Changing an antibody Fv against a BetR domain protein

The target was a BetR domain protein from Bacillota: MDSQALKVELLTKRKKAGDISDALGISKSAFYRKLKGETAFTQVEIVKIREILGITNERMIEIFFNEEVS

The starting heavy (HC) and light (LC) variable domains, each numbered sequentially, were: VH: QVQLQESGPGLVKPSETLSLTCTVSGYSKSSGIFSGWIRQPPGKGLEWIGSITHEGSTLYNPSLKTRVTISVDTSKNQFSLKLSSVTAADTAVYYCARLELQDDEESGSYHLIIDIWGQGTMVTVSS VL: QSALTQPPSASGSPGQSVTISCTGTSSDVGNLGYVSWYQQHPGKAPKLMIYEDSKRASGVPDRFSGSKSGNTASLTVSGLQAEDEADYYCSSRGSDNTRVFGGGTKLTVL

Here is the predicted structure of the unmutated complex.
């Protein structure tokens, strides 16, 4: 997942990490582990984030389901 | 290292459109980098004009919003400013800038800083 | 006009400390991490000195420090040197993600 793109959406939508972690029912530390790629966001969590941020399905796919050619 | 260079006409007639381009050496296509414009009238302070993300999302100073368009061309590593219906009050040094997202994990907050400035270009509005 | 108020001038002698204030509101300066400080020498572009209220940008000497109390941010320059003579601007993110600058402070080294 593209953590920088997610952070850009959080900034533009005036959200803090705590706003997302509270809505997901996880700690702020757990949210940051997911941002760093140490653990994955679940499908339920991704849907909640899309709803909180009001982003399109296309943008959600760009952030969470990107594949990079090495 | 990233470098920014403004280009465009230094003289613009009243009521016309001011048009500037910023060329970025080493332009980053990664998310989290914003491009922006700041101006400074002679002998006066700094005024933020607006910013744009790589994907084209804009944020404008409300006092200028009706006259400002900022756009990006990633294929040319450029972004631009258009300011319509100019008057003498728009005479200023215009800076392009890179804004970088900062993630303060302790507070959980996201901030933009202006970490790289162009050298500035003087634009005079005169008949 | 500006939401951020700075004194128009400040001065000090070499080796002294000078503090420049920046007063805003609870919706901008009063928010944690919202304040940055920029230095501008005559005829030059501004340079980032302090971000997130108190963090020094890369290459900035530790004699430059930022602090904040309530809705007032402060830039302190200790061990004042002739090269510190410049204009200093605070900037803050607004509640709507816009950006605002203070009016600037001309620092004179006597």
């Amino acid at each position: 997942m593209d953590s920088q793109a997610l952070k850009v959406e959080l900034l533009t939508k005036r959200k803090k990490a705590g706003d997302i972690s509270d809505a997901l029912g996880i700690s702020k530390s757990a949210f940051y582990r997911k941002l760093k790629g140490e653990t994955a966001f679940t499908q339920v969590e991704i849907v909640k984030i899309r709803e909180i941020l009001g982003i399109t399905n296309e943008r959600m796919i760009e952030i969470f389901f990107n594949e990079e050619v090495s | 290292q990233v470098q920014l260079q403004e280009s465009g006409p230094g003289l613009v007639k009243p009521s016309e459109t001011l048009s500037l381009t910023c060329t970025v050496s080493g332009y980053s296509k990664s998310s989290g980098i914003f491009s922006g414009w700041i101006r400074q009238p002679p002998g006066k302070g700094l005024e933020w004009i607006g910013s744009i993300t790589h994907e084209g999302s804009t944020l404008y100073n409300p006092s200028l919003k009706t006259r400002v368009t900022i756009s990006v061309d990633t294929s040319k590593n450029q972004f631009s400013l258009k300011l319509s219906s100019v008057t003498a009050a728009d005479t200023a040094v215009y800076y392009c800038a890179r804004l970088e997202l900062q993630d303060d994990e302790e507070s959980g907050s996201y901030h933009l800083i202006i970490d790289i400035w162009g050298q500035g270009t003087m634009v005079t509005v005169s008949s | 006009q500006s939401a951020l108020t700075q004194p128009p001038s400040a001065s000090g002698s070499p080796g002294q400390s000078v503090t420049i204030s920046c007063t805003g509101t609870s919706s901008d300066v009063g928010n944690l991490g919202y304040v940055s400080w920029y230095q501008q020498h005559p005829g030059k572009a501004p340079k980032l000195m302090i971000y997130e209220d108190s963090k020094r940008a890369s290459g900035v000497p530790d004699r430059f420090s930022g602090s904040k109390s309530g809705n007032t941010a402060s830039l302190t320059v200790s061990g004042l040197q002739a090269e510190d003579e410049a204009d200093y601007y605070c900037s803050s993110r607004g509640s709507d993600n816009t950006r605002v600058f203070g009016g600037g402070t001309k620092l004179t080294v006597l």

All structures here were computed, and every statement about binding comes from a prediction rather than a measurement.

The first variant, LC Asp96Glu, was predicted to bind about as well as the starting baseline and was not kept. In CDR-L3, Asp96 had made a backbone hydrogen bond to target Arg14. The longer glutamate lay against that arginine and formed a salt bridge, but LC Arg93 also came near the like-charged target Lys16, which may have offset any gain.

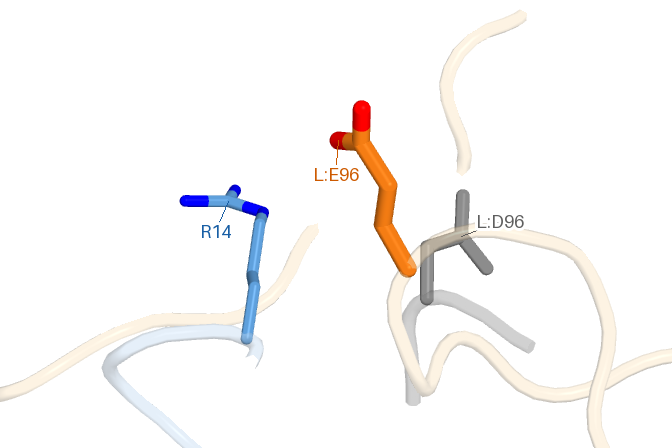
LC Asp96Glu beside target Arg14, with the old side chain gray, the new one orange and the target blue. These views use one predicted model apiece and draw its polar contacts as dashes; the text follows the consensus of the predictions, so the two can differ.

HC Leu101Phe was predicted to destabilize the complex greatly. This CDR-H3 leucine had rested against target Lys7, Val8 and Leu11, on a helix. The variant could not be placed reliably on the target, suggesting that a rigid aromatic ring was too bulky for the space.

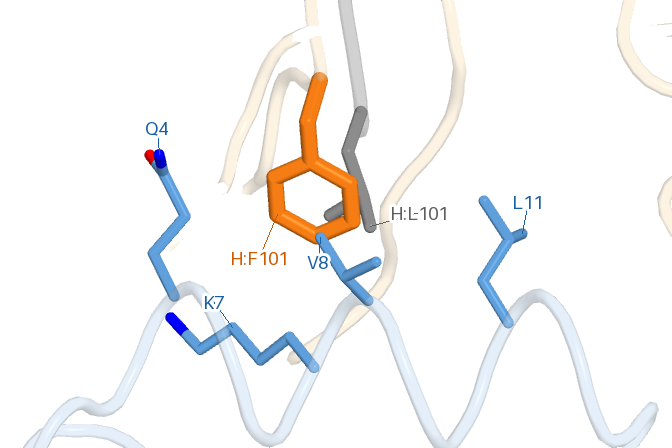
HC Leu101Phe with target Gln4, Lys7, Val8 and Leu11.

With HC Glu105Tyr, the Fv was predicted to bind worse. Glu105, also in CDR-H3, had lain against target Tyr32 and paired with the positive charge of target Lys36. The neutral tyrosine found no lasting partner, and nearby HC Asp103 lost its hydrogen bond to target Tyr32. The acid probably helped secure this stretch of the loop.

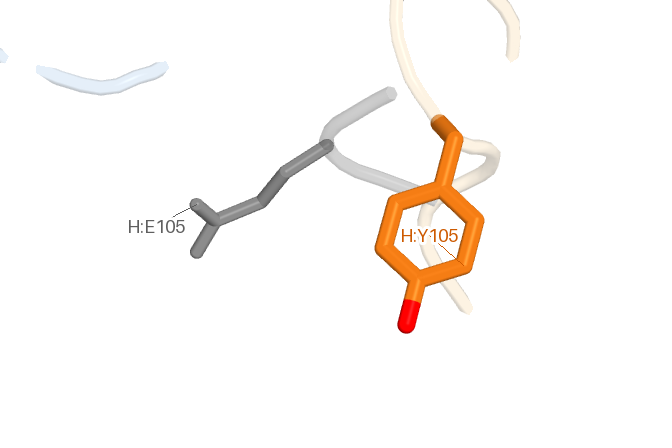
Close-up of HC Glu105Tyr, with no target residue near enough to draw.

The next change, HC Tyr110Asn, was predicted to bind far worse. The CDR-H3 tyrosine had spread across target Lys7, Leu10, Leu11 and Lys16. A broad ring can cover both leucines and the hydrocarbon stems of lysines, which a small polar amide cannot. That loss probably explains why the model gave no dependable arrangement of the complex.

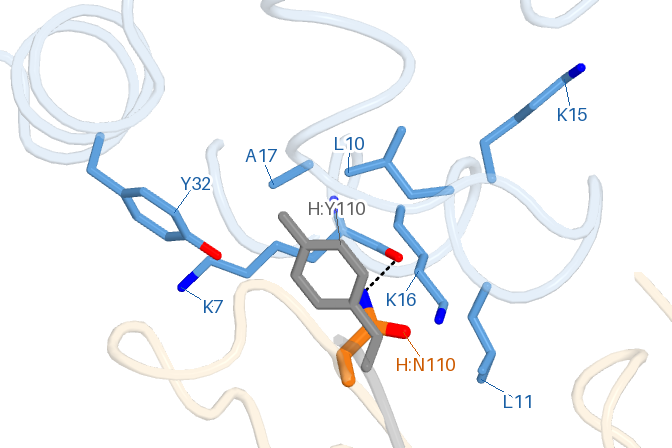
HC Tyr110Asn among target Lys7, Leu10, Leu11, Lys16 and Tyr32.

The combination HC Phe34Leu + HC Leu112Ile + LC Asn97Gln was predicted to destabilize the complex severely. Phe34 in CDR-H1, Leu112 in CDR-H3 and Asn97 in CDR-L3 had all met target Leu11, with Phe34 also covering target Val8 and Asn97 hydrogen bonding to the Leu11 backbone. The binding mode became uncertain. No single change could be blamed, but the fit around this leucine appeared sensitive even to conservative replacements.

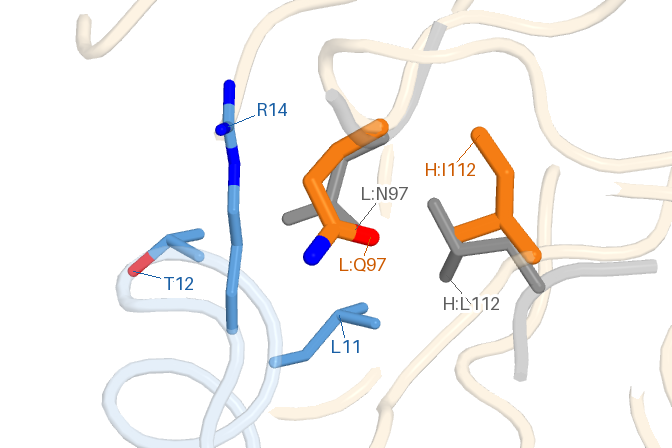
LC Asn97Gln and HC Leu112Ile with target Leu11, Thr12 and Arg14.

HC Ser107Glu was predicted to bind better and became the baseline. The CDR-H3 serine had only grazed target Lys28, and the glutamate made similarly light contact with target Lys16 and Lys28. No salt bridge appeared, so the contacts did not settle the cause, although a negative charge plausibly suited the neighboring lysines.

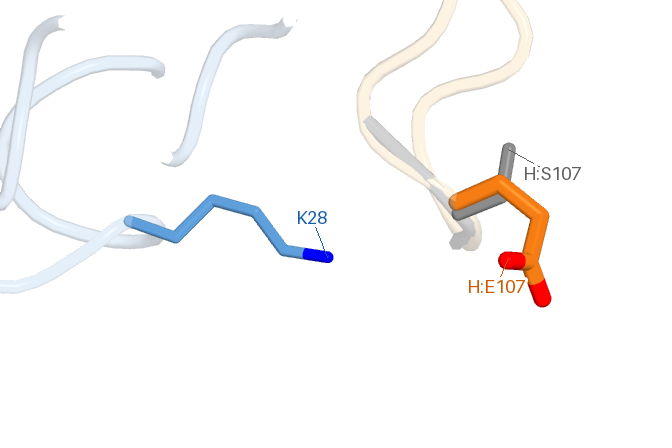
HC Ser107Glu near target Lys28.

At the adjacent position, HC Gly108Arg was predicted to bind much worse. Gly108 had formed a backbone-to-backbone hydrogen bond with target Ala17. Arginine lost it and merely brushed target Tyr32, while the hydrogen bond from HC Asp103 to that tyrosine also disappeared. A large positive side chain probably hindered the loop's close approach to a lysine-rich surface.

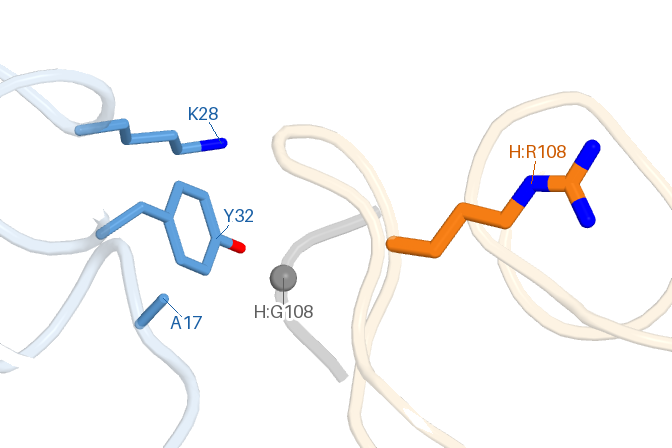
HC Gly108Arg with target Ala17, Lys28 and Tyr32.

HC Ser109Thr left predicted binding essentially unchanged, and the baseline stayed. Both residues leaned on target Lys16 from CDR-H3, so the added methyl group seemed to be accommodated without contributing much.

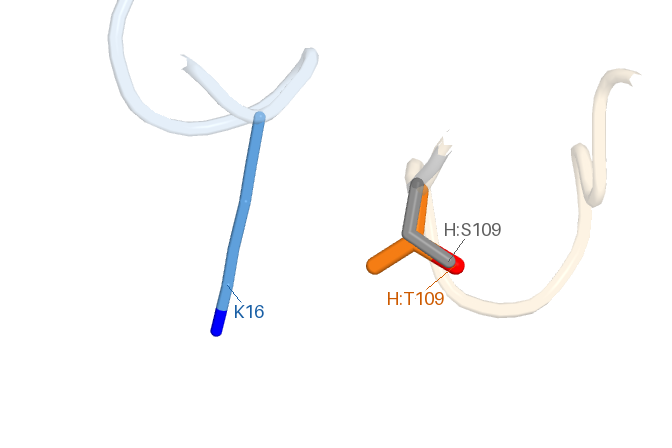
HC Ser109Thr beside target Lys16.

Together, HC Thr53Asp + HC Ser57Arg + LC Asp96Glu were predicted to stabilize the complex, and all three were carried forward. In CDR-H2, HC residue 53 remained at the fringe of target Val8. Ser57 had hardly reached target Thr12, whereas arginine lay against it and formed a salt bridge with target Glu9, despite approaching the positive target Arg59. LC Glu96 again paired with target Arg14, and HC Ser31 lost a hydrogen bond to target Asp2. Because Asp96Glu alone had been neutral, the new arginine was a plausible contributor, but its effect was not isolated.

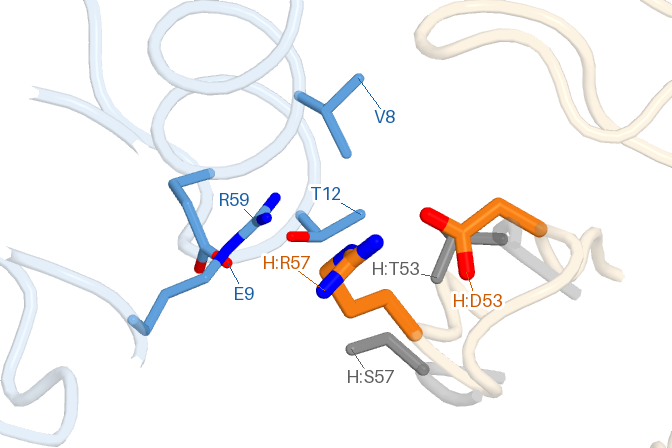
HC Ser57Arg and HC Thr53Asp with target Val8, Glu9, Thr12 and Arg59.

The variant HC His111Ser was predicted to bind better than this new baseline and replaced it. Histidine and serine each made only marginal contact with target Leu11, so direct contacts did not explain the gain. The smaller residue may have helped CDR-H3 settle.

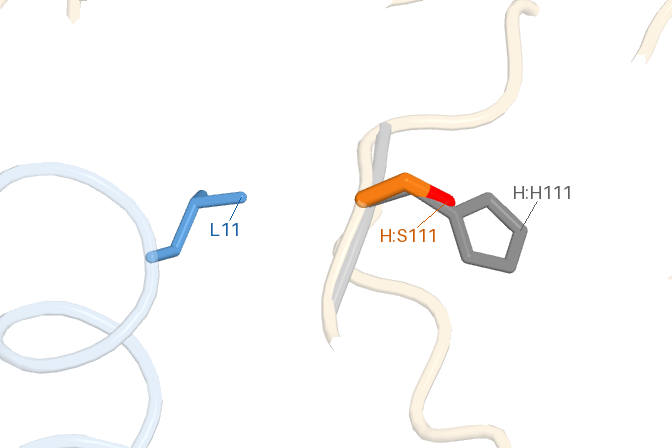
HC His111Ser near target Leu11.

For HC Thr58Tyr, predicted binding was about the same, and the change was not adopted. The CDR-H2 residue skimmed target Thr12 before and after, while neighboring HC Leu59 lost contact with target Leu11. The larger side chain found no additional surface to cover.

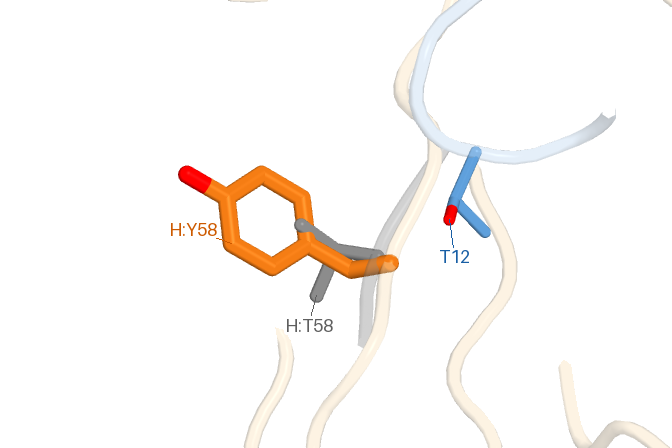
HC Thr58Tyr near target Thr12.

Tried on the current baseline, HC Leu101Phe was again predicted to bind far worse. This time the ring reached the same target residues as leucine, Lys7, Val8 and Leu11, but the Fv sat differently. HC Ile33 and His54 gained contacts toward the target's amino terminus, while HC Phe34 came away from target Leu11 and Thr12. Keeping the same partners was thus insufficient, probably because the extra bulk displaced the surrounding interface.

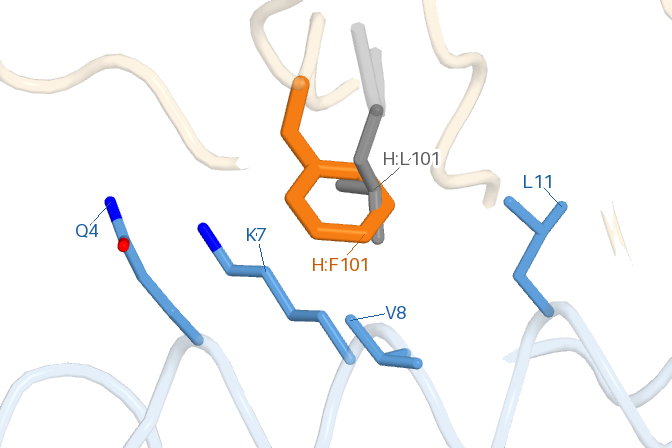
HC Leu101Phe on the later baseline, with target Gln4, Lys7, Val8 and Leu11.

LC Asn97Met was predicted to destabilize the complex. In this baseline, the asparagine hydrogen bonded to the backbone of target Leu10, Leu11 and Lys15, where the helix gives way to a loop. Methionine offered nonpolar contact with target Leu11 and Thr12 but could not replace those bonds. The site appeared to need an amide more than additional hydrophobic surface.

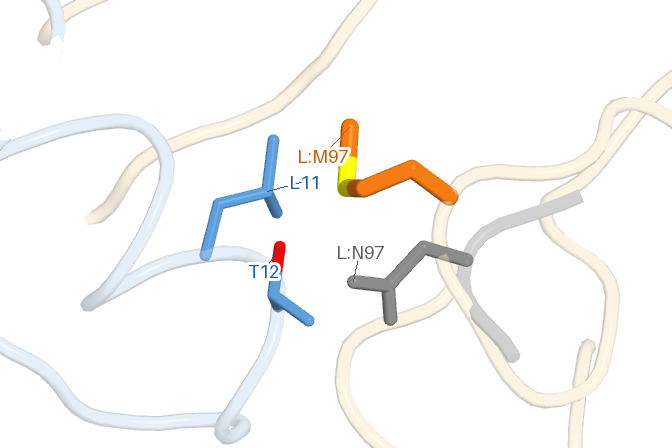
LC Asn97Met with target Leu11 and Thr12.

A variant carrying HC Ser31Phe + HC Arg57Tyr + HC Asp103Leu was predicted to bind much worse. Ser31 in CDR-H1 had touched target Gln4, and Arg57 had paired with target Glu9, but neither aromatic replacement held a contact. Leu103 stayed against target Tyr32 without the aspartate's hydrogen bond to it or its salt bridge to target Lys7. The Fv also moved. Lost charge pairing was a likely cause, though the changes could not be separated.

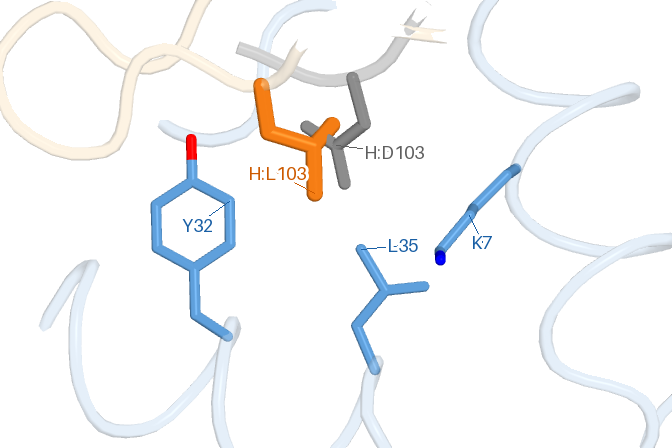
HC Asp103Leu with target Lys7, Tyr32 and Leu35.

On its own, HC Phe34Val was predicted to destabilize the complex greatly. Phenylalanine had covered target Val8, Leu11 and Thr12, whereas valine made no consistent contact. The Fv changed position, and HC Arg57 and Leu59 slipped from target Thr12 and Leu11, respectively. Valine was hydrophobic but apparently too short to span this face of the helix.

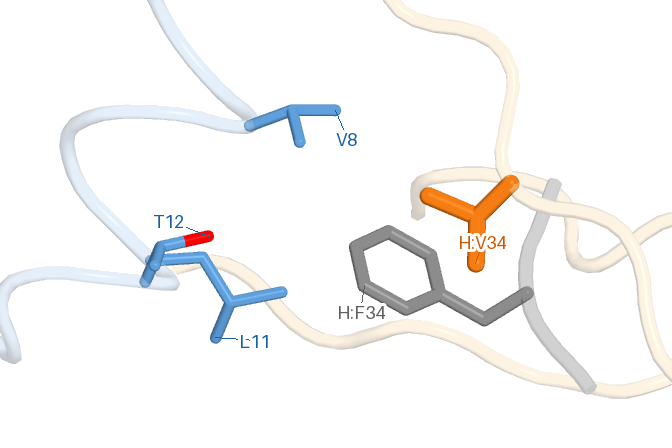
HC Phe34Val with target Val8, Leu11 and Thr12.

Within CDR-H3, HC Leu101Thr + HC Ser111Leu + HC Leu112Val was predicted to bind far worse. The two original leucines had both pressed on target Leu11, with Ser111 at its edge. No trustworthy structure of the complex emerged. Shortening the leucines may have left gaps, and enlarging residue 111 may have crowded the loop, but their separate effects were unknown.

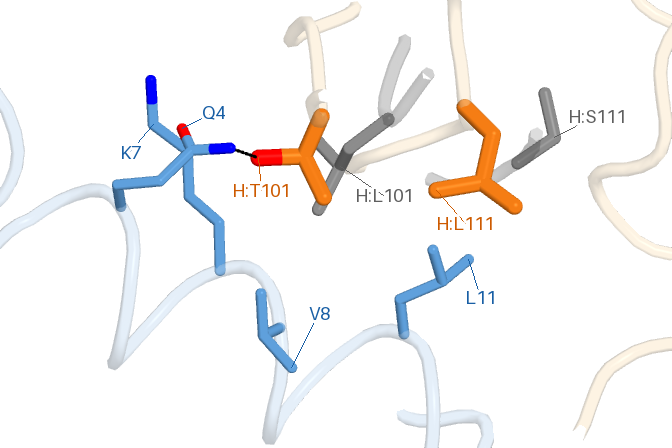
HC Leu101Thr and HC Ser111Leu with target Gln4, Lys7, Val8 and Leu11.

The changes HC Ser31Ala + HC Arg57Ala + HC Leu59Val gave an Fv predicted to bind worse. Ala31 scarcely reached target Gln4, Ala57 gave up the salt bridge to target Glu9, and Val59 lost the CDR-H2 leucine's contacts with target Leu11 and Arg14. The Fv settled into another position, where new backbone hydrogen bonds from LC Ser27 and Asn31 to target Arg14 apparently did not compensate for the combined losses.

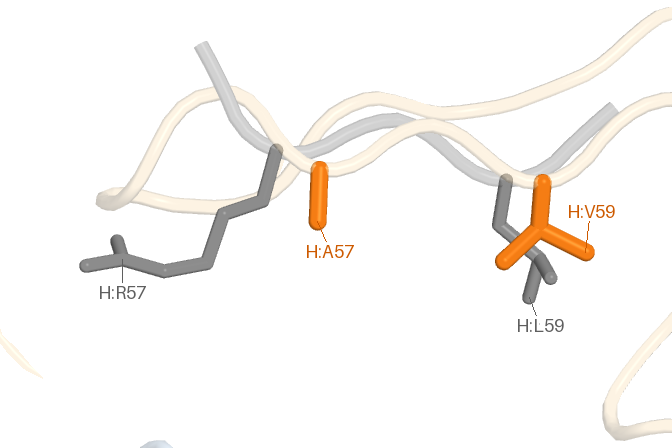
Close-up of HC Arg57Ala and HC Leu59Val, with no target residue near enough to draw.

The best design overall carried HC Thr53Asp + HC Ser57Arg + HC Ser107Glu + HC His111Ser + LC Asp96Glu. It was predicted to bind far better than the starting Fv, with a confidently modelled interface.

Its sequences were: VH: QVQLQESGPGLVKPSETLSLTCTVSGYSKSSGIFSGWIRQPPGKGLEWIGSIDHEGRTLYNPSLKTRVTISVDTSKNQFSLKLSSVTAADTAVYYCARLELQDDEEEGSYSLIIDIWGQGTMVTVSS VL: QSALTQPPSASGSPGQSVTISCTGTSSDVGNLGYVSWYQQHPGKAPKLMIYEDSKRASGVPDRFSGSKSGNTASLTVSGLQAEDEADYYCSSRGSENTRVFGGGTKLTVL

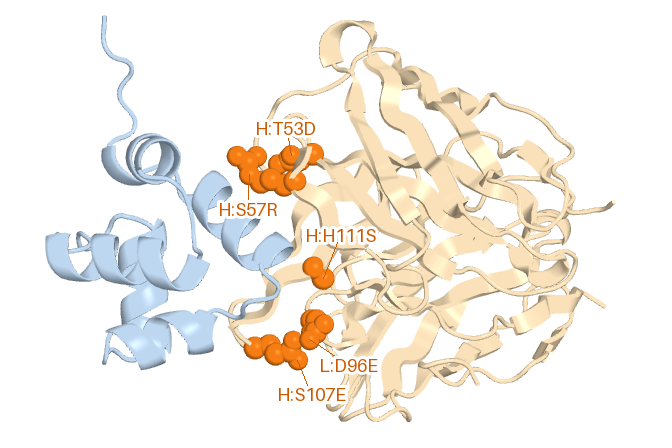
The final complex, with the target pale blue, the binder pale orange and side chains that differ from the start as orange spheres.

The predictions favored a closely fitted nonpolar surface over target Val8, Leu10 and Leu11. This meant aromatic rings at HC 34 and 110 and leucine at HC 101, supported by leucines at HC 59 and 112, which were changed only in combinations. They also favored asparagine at LC 97 and glycine at HC 108, both bonded to the target's backbone.

Around this core, the predictions favored complementary charge. Acids at HC 103 and 105 faced target Lys7, Tyr32 and Lys36, and glutamate at HC 107 sat near target Lys16 and Lys28. The best design also paired HC Arg57 with target Glu9, HC Glu55 with target Arg59 and LC Glu96 with target Arg14, although none of these pairs was shown to help alone. Serine was preferred to histidine at HC 111. The changes to avoid, on these predictions, were shrinking the core aromatics, enlarging HC Leu101, putting a bulky positive residue at HC 108, and trading salt bridges or backbone hydrogen bonds for hydrophobic bulk.